# Binder to ESAT-6-like protein: mutation trials along the interface

Target, ESAT-6-like protein: MDQRIDLSPEELQQLAGEFNKASQNGHDILAQLKTIIDQSEGQWEGERQREFLQRINGSITSISHYLRGLQETSNSLQQTATRFREVDQSR

Starting design, a two-helix minibinder: SRSSSSGRFFRLFRKIIKKLAMALKLAAKLFKKLSPSRGGGEERLERAMETFMSQLEEFARLMEE

Predicted starting complex, target first:
Amino acid sequence: MDQRIDLSPEELQQLAGEFNKASQNGHDILAQLKTIIDQSEGQWEGERQREFLQRINGSITSISHYLRGLQETSNSLQQTATRFREVDQSR
Amino acid sequence: SRSSSSGRFFRLFRKIIKKLAMALKLAAKLFKKLSPSRGGGEERLERAMETFMSQLEEFARLMEE
């Protein structure tokens, strides 16, 4: 089978860039959320508000792990592109 | 002034959460392009985002009361 993905080093690097941008964009938005939560902590006075913040923090942790996966994928694609170029040069 | 900012605060929360949900859905499409069989981590993320949005909507309702 002709694998759905048949990428040159340049195409791999382009795709790595897309994953990196997605990871950075997600982290930027998540940082804004964390900042708003931190700035709001002194304005919350109920147990419901505290429970909500705890649940939000749990979700943030899960999302942060996902965003790290995007960056790891970007890194792997970049390394693959570099190895293709090195093999070509050494041959 | 003591609680007058809470409405704007939740409006900002909602906008940021929606931006995050959209960004994560686009990221999931990138994973599907790279590996069509990649489903486990994406499915957990979708459930987490649905729970997150539901909790935010419930909390916003409580704060309006």

Every structure and every change in binding described here comes from computation; nothing has been measured in the laboratory.

## From the end of helix 1 into helix 2

Trial 1 makes the mutation L30P in the starting design, and predicted binding affinity turns out lower. Leu30 sits near the end of the binder's helix 1, where it lies against the target's Glu18 and Phe19. Pro30 still reaches Phe19 but no longer Glu18, and the neighboring Phe31 of the binder loses its contact with the target's Tyr66. Proline fits poorly inside a helix, so a local disturbance of the backbone is a likely reason. The starting design remains the best design so far.

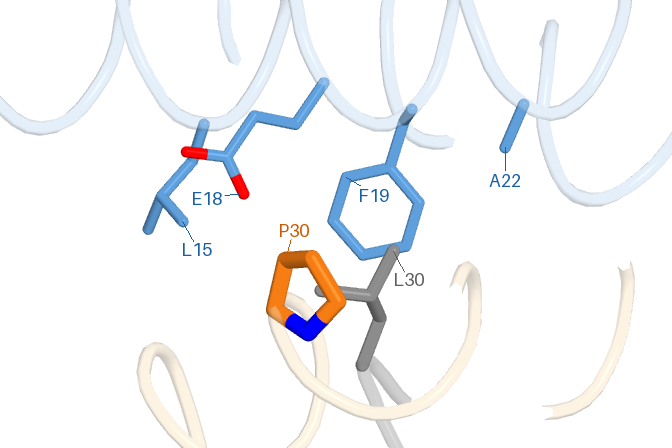
Close-up of L30P, with the old side chain in gray, the new one in orange and the target's Leu15, Glu18, Phe19 and Ala22 in blue. In every panel, a dashed line is a polar contact in that particular model; the text goes by what most predictions agree on, which may be fewer bonds.

Trial 2 is L45V. Next to the best design so far, this variant is predicted to bind the target about equally well. Leu45 is at the start of the binder's helix 2 and touches the target's Tyr66. Val45 touches the same residue. Both side chains are nonpolar, and the smaller one seems to be enough here. The mutation is not carried forward.

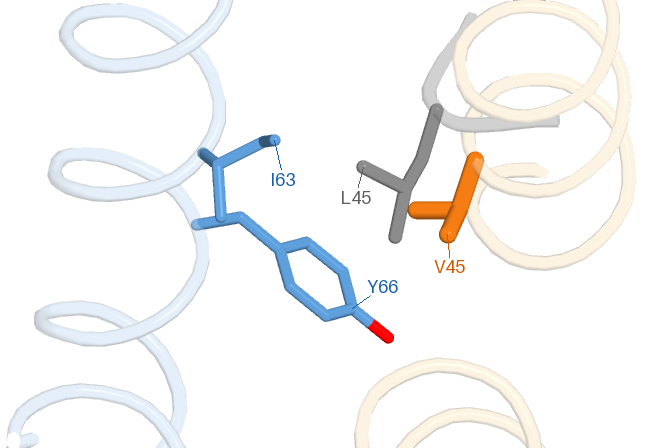
Close-up of L45V, with the target's Ile63 and Tyr66.

Trial 3 is A27E, which is predicted to weaken binding severely. Ala27 lies in the later part of helix 1, with its small side chain against the target's Leu70. For Glu27 the model gives no placement that can be trusted, so its contacts can't be read. A plausible reason for the loss is that a longer, negatively charged side chain replaces a small nonpolar one beside a nonpolar leucine. Ala27 stays.

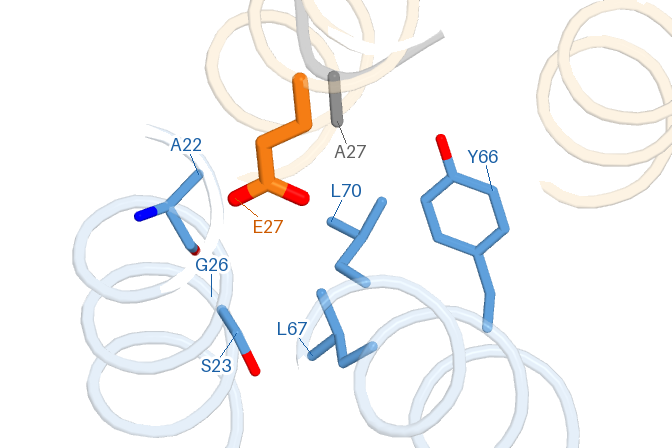
Close-up of A27E, with the target's Ala22, Ser23, Gly26, Tyr66, Leu67 and Leu70.

Trial 4 is F31L, and predicted binding affinity is about unchanged. Phe31, near the end of helix 1, touches the target's Phe19, Tyr66, Leu70 and Thr73. Leu31 is smaller and keeps only Phe19 and Leu70. Since the prediction hardly moves, the contacts with Tyr66 and Thr73 may contribute little, and a nonpolar side chain of either size seems to serve. Phe31 is kept.

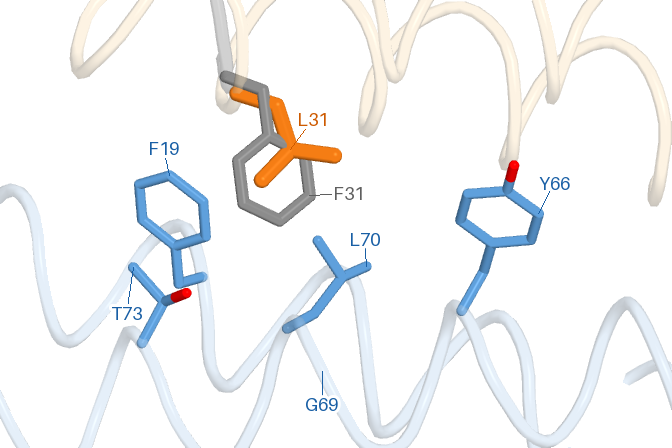
Close-up of F31L, with the target's Phe19, Tyr66, Gly69, Leu70 and Thr73.

## Helix 1, at Phe13 and Leu30

Trial 5 is F13W. Next to the best design so far, this variant is predicted to bind the target less well. Phe13 is in the first half of helix 1, against the target's Leu33, Ile36 and Ile37. Trp13 keeps all of these and adds Ile56, so the contacts don't explain the result. Tryptophan is bulkier than phenylalanine, and the extra size may come at a cost that a contact list doesn't show. Phe13 stays.

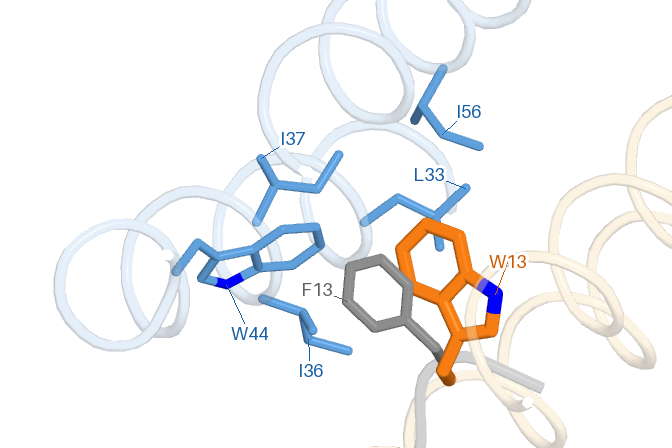
Close-up of F13W, with the target's Leu33, Ile36, Ile37, Trp44 and Ile56.

Trial 6 is L30N, which is predicted to weaken binding. This is the position near the end of helix 1 that was changed to proline in trial 1. Here Leu30 gives up the target's Glu18 and Phe19, and Asn30 rests on Leu15 instead. The binder's Lys19 also loses Ile29, and its Phe31 loses Tyr66. Asparagine is polar, so it is probably a poor replacement for leucine beside Phe19. The mutation is dropped.

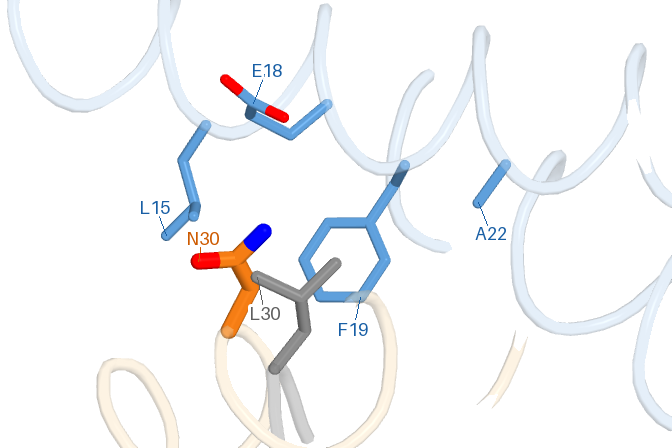
Close-up of L30N, with the target's Leu15, Glu18, Phe19 and Ala22.

## The first turns of helix 1

Trial 7 is S6L, and predicted binding affinity turns out higher. Ser6 is near the start of helix 1 and has no lasting contact with the target. Leu6 lies against the target's Trp44. Around it, the binder's Ser5 now meets Gln43, Phe9 meets Ile37, and Phe59 on helix 2 meets Glu51. A nonpolar side chain next to a large aromatic one is a favorable pairing, which probably accounts for part of the gain. S6L is carried forward, so the best design so far now has Leu6.

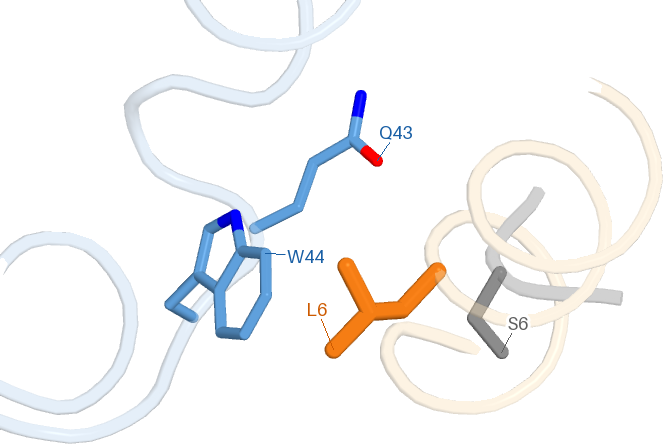
Close-up of S6L, with the target's Gln43 and Trp44.

## Helix 1, at Leu20 and Lys33

Trial 8 is L20I. Next to the best design so far, this variant is predicted to bind the target far less well. Leu20, midway along helix 1, touches the target's Ile29 and Ile63, and Ile20 touches both as well. The one recorded loss is between the binder's Leu24 and Ile63, which seems too little to explain so large a drop. Isoleucine is as nonpolar as leucine but branches closer to the backbone, so its shape may suit this spot less well. Leu20 stays.

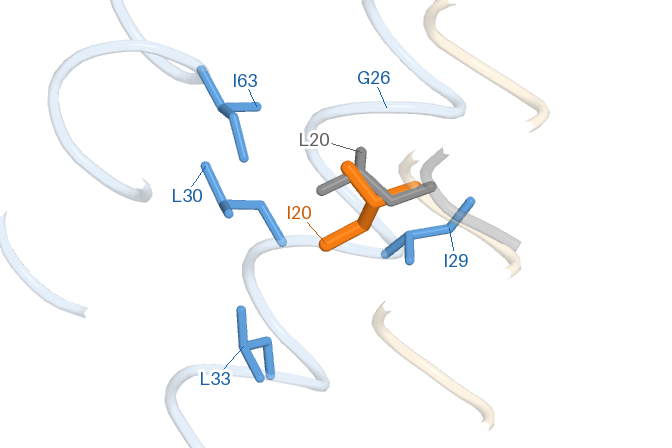
Close-up of L20I, with the target's Gly26, Ile29, Leu30, Leu33 and Ile63.

Trial 9 is K33E, which is predicted to weaken binding severely. Lys33, near the end of helix 1, forms a salt bridge with the target's Glu18. Glu33 puts a second negative charge close to that residue, so attraction probably gives way to repulsion. Farther off, the binder's Ser5 loses Gln43 and its Met49 loses Ile63. Lys33 is kept.

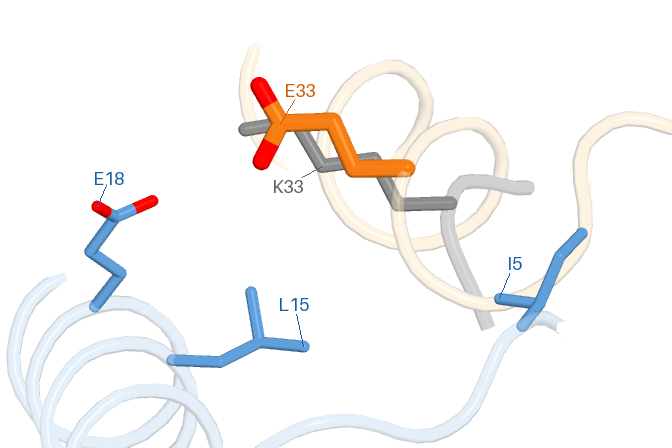
Close-up of K33E, with the target's Ile5, Leu15 and Glu18.

## Helix 2, at Phe59 and Ala48

Trial 10 is F59V, and predicted binding affinity turns out lower. Phe59, in the second half of helix 2, lies among the target's Trp44, Arg48, Glu51, Phe52 and Arg55. Val59 holds on to Phe52 alone. The binder's Leu62 gains a backbone hydrogen bond to Arg48, while its Ala28 loses one to Tyr66. Valine is probably too small to span the area that phenylalanine covers. Phe59 stays.

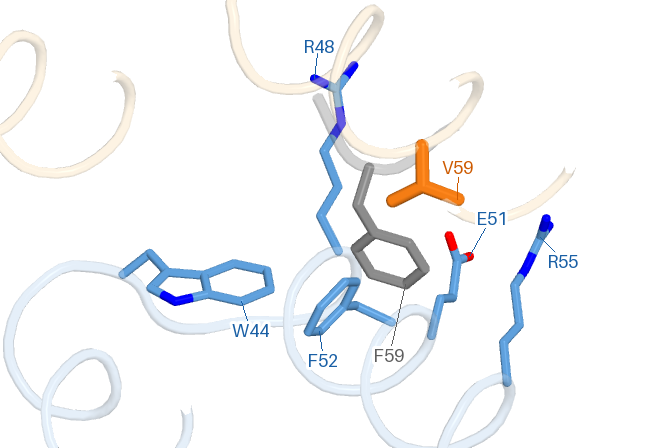
Close-up of F59V, with the target's Trp44, Arg48, Glu51, Phe52 and Arg55.

Trial 11 is F59Y. Next to the best design so far, this variant is also predicted to bind the target less well. Tyr59 is aromatic and about as large as Phe59, yet it keeps none of the old contacts in any lasting way. On helix 1, Ser5 loses Gln43, Phe9 loses Phe52 and Phe13 loses Ile37, while Ala27 picks up Tyr66. The added hydroxyl group is polar, which may be what this site tolerates poorly. Phe59 is kept again.

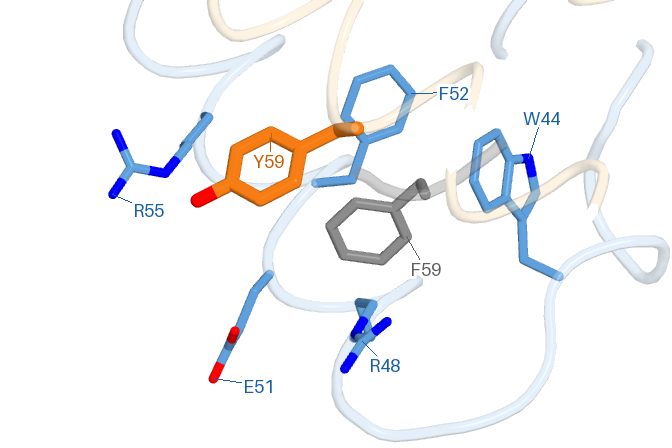
Close-up of F59Y, with the target's Trp44, Arg48, Glu51, Phe52 and Arg55.

Trial 12 is A48Q, which is predicted to weaken binding. Ala48 is in the first half of helix 2, against the target's Ser59 and Ile63. Gln48 only grazes Ser59 and misses Ile63. At the start of helix 1, Ser5 loses Gln43, Leu6 loses Trp44 and Phe9 loses Phe52, though Phe59 gains Gln49. Glutamine is longer and polar, and probably fits less easily beside Ile63 than alanine does. Ala48 stays.

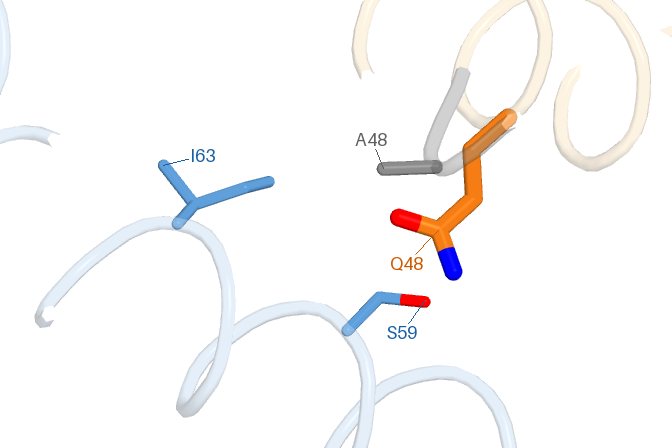
Close-up of A48Q, with the target's Ser59 and Ile63.

## Helix 1, from Leu12 to Ala27

Trial 13 is L12R, and predicted binding affinity turns out lower. Leu12, in the first half of helix 1, touches the target's Ile36. Arg12 still does, but the binder's Ser5 loses Gln43 and its Phe9 loses both Ile37 and Trp44. Ala27 gains Tyr66. A positive charge beside a nonpolar isoleucine is a likely handicap. Leu12 is kept.

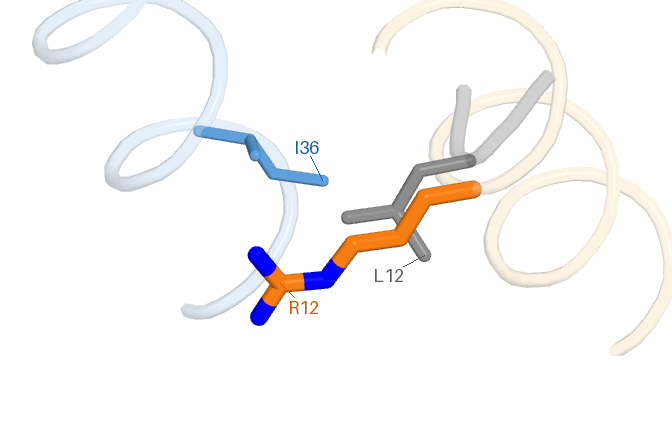
Close-up of L12R, with the target's Ile36.

Trial 14 is L24M. Next to the best design so far, this variant is predicted to bind the target less well. Leu24, in the second half of helix 1, lies against the target's Ile63 and Tyr66, and Met24 keeps only Tyr66. Elsewhere on the binder, Ser5 loses Gln43, Ala28 its backbone hydrogen bond to Tyr66, and Phe59 its contact with Arg55. Methionine is nonpolar too, so the difference may lie in its longer, unbranched shape. Leu24 stays.

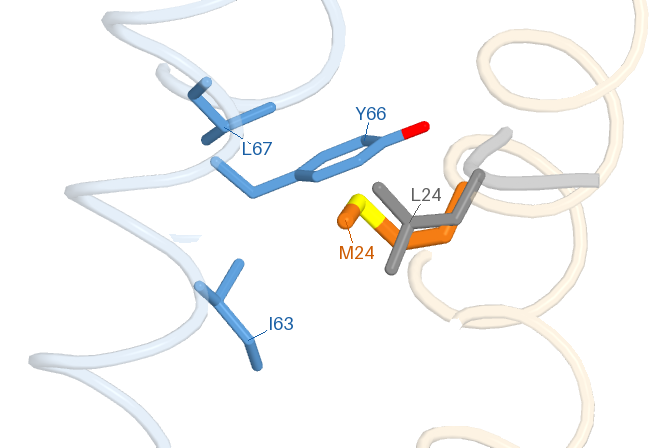
Close-up of L24M, with the target's Ile63, Tyr66 and Leu67.

Trial 15 is F13M, which is predicted to improve binding by a large margin. In the best design so far, Phe13 touches the target's Leu33, Ile36, Ile37, Phe52 and Ile56. Met13 keeps all but Ile56. Other changes go both ways: Ile16 gains Ile29, Lys33 gains Leu15, and the side chain of Gln55 forms a hydrogen bond to the backbone of Arg55, while Ile17 loses Leu33, Phe31 loses Tyr66 and Ala28 loses its backbone hydrogen bond to Tyr66. The contacts alone don't explain so large a gain. Methionine is nonpolar, flexible and slimmer than an aromatic ring, which may let it settle more easily here. F13M is carried forward alongside S6L.

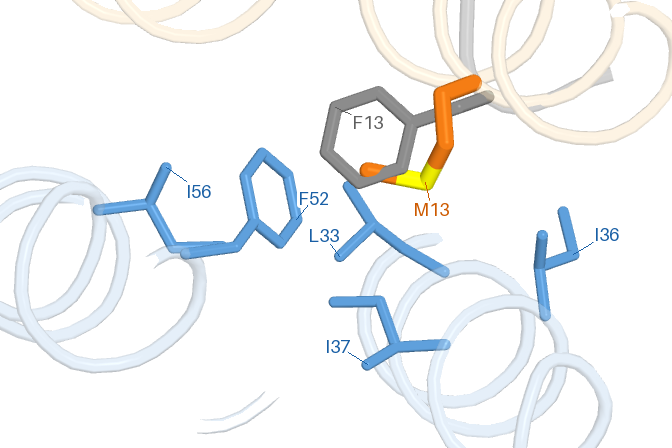
Close-up of F13M, with the target's Leu33, Ile36, Ile37, Phe52 and Ile56.

Trial 16 is A27M, and predicted binding affinity turns out far lower. Ala27 touches the target's Leu70. Met27 reaches Ala22 and Leu67 as well, and the binder's Phe31 gains Tyr66 and Thr73. Against that, Phe9 loses Phe52, and Ile16 loses Ile29 and Gln32. Methionine is nonpolar, so its size is the likelier problem: a larger side chain may disturb the fit farther along the helix. Ala27 stays.

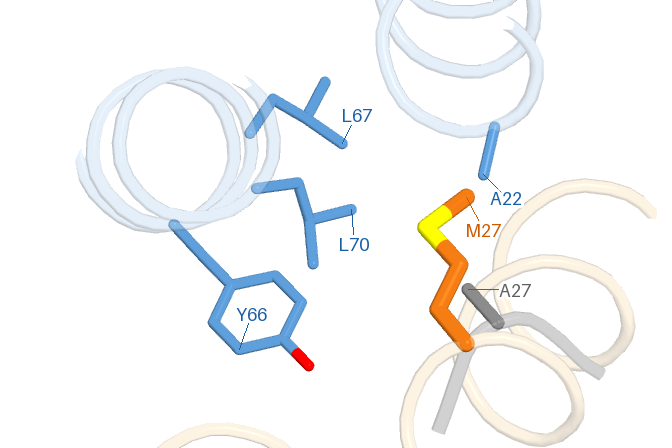
Close-up of A27M, with the target's Ala22, Tyr66, Leu67 and Leu70.

## Helix 2, at Leu62

Trial 17 is L62Y. Next to the best design so far, this variant is predicted to bind the target far less well. Leu62, near the end of helix 2, has no lasting contact with the target in this design, whereas Tyr62 lies against Arg48. The binder's Ser5 trades its packing against Gln43 for a hydrogen bond, and Phe31 gains Tyr66 and Thr73. On the other side, Phe9 loses Ile37 and Met13 loses Phe52. These shifts don't account for the size of the drop, though tyrosine's greater bulk may play a part. Leu62 is kept.

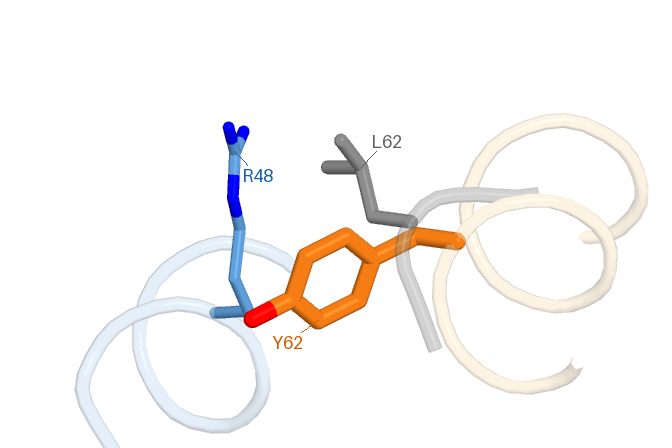
Close-up of L62Y, with the target's Arg48.

## The final design

The overall best is the S6L/F13M design, predicted to bind far better than the starting design: SRSSSLGRFFRLMRKIIKKLAMALKLAAKLFKKLSPSRGGGEERLERAMETFMSQLEEFARLMEE

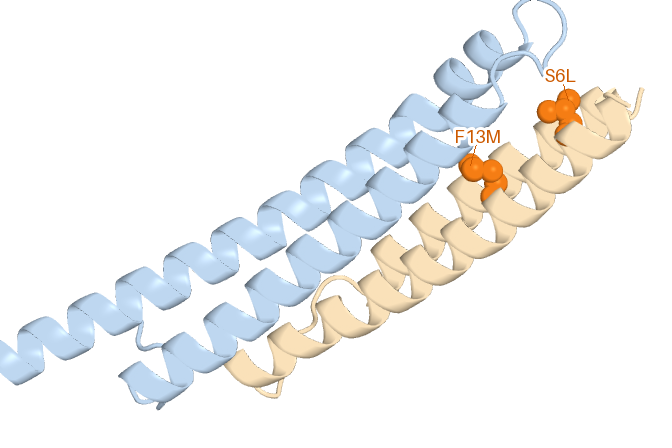
The whole final complex, with the target in pale blue, the binder in pale orange and the side chains that differ from the start as orange spheres.

## What this target wants from a binder

The predictions favor a long, mostly nonpolar helix 1, supported by helix 2. At its start, Leu6 beside the target's Trp44 is favored over serine. Next come Leu12 and Met13, along the target's Leu33, Ile36 and Ile37. Position 13 favors methionine over phenylalanine, and phenylalanine over tryptophan, while arginine at 12 is disfavored.

Farther along, leucine is favored at 20 and 24, near Ile29, Ile63 and Tyr66. Even the similar nonpolar side chains tried there, isoleucine at 20 and methionine at 24, are predicted to cost affinity. Position 27 favors a small alanine, since both glutamate and methionine do far worse. Position 30 favors leucine against Phe19, over proline or asparagine. Position 33 favors a positive charge facing Glu18, and a negative one there is best avoided.

On helix 2, position 59 favors phenylalanine, which is both large and free of polar groups; valine and tyrosine each fall short. Alanine is favored over glutamine at 48, and leucine over tyrosine at 62, though the reason at 62 is unclear. Positions 31 and 45 look more forgiving, at least toward leucine and valine respectively.

Extra contacts are not a reliable guide: F13W, A27M and L62Y all add some around the mutated residue, and all are predicted to bind less well. Whether any of these designs binds in reality is unknown.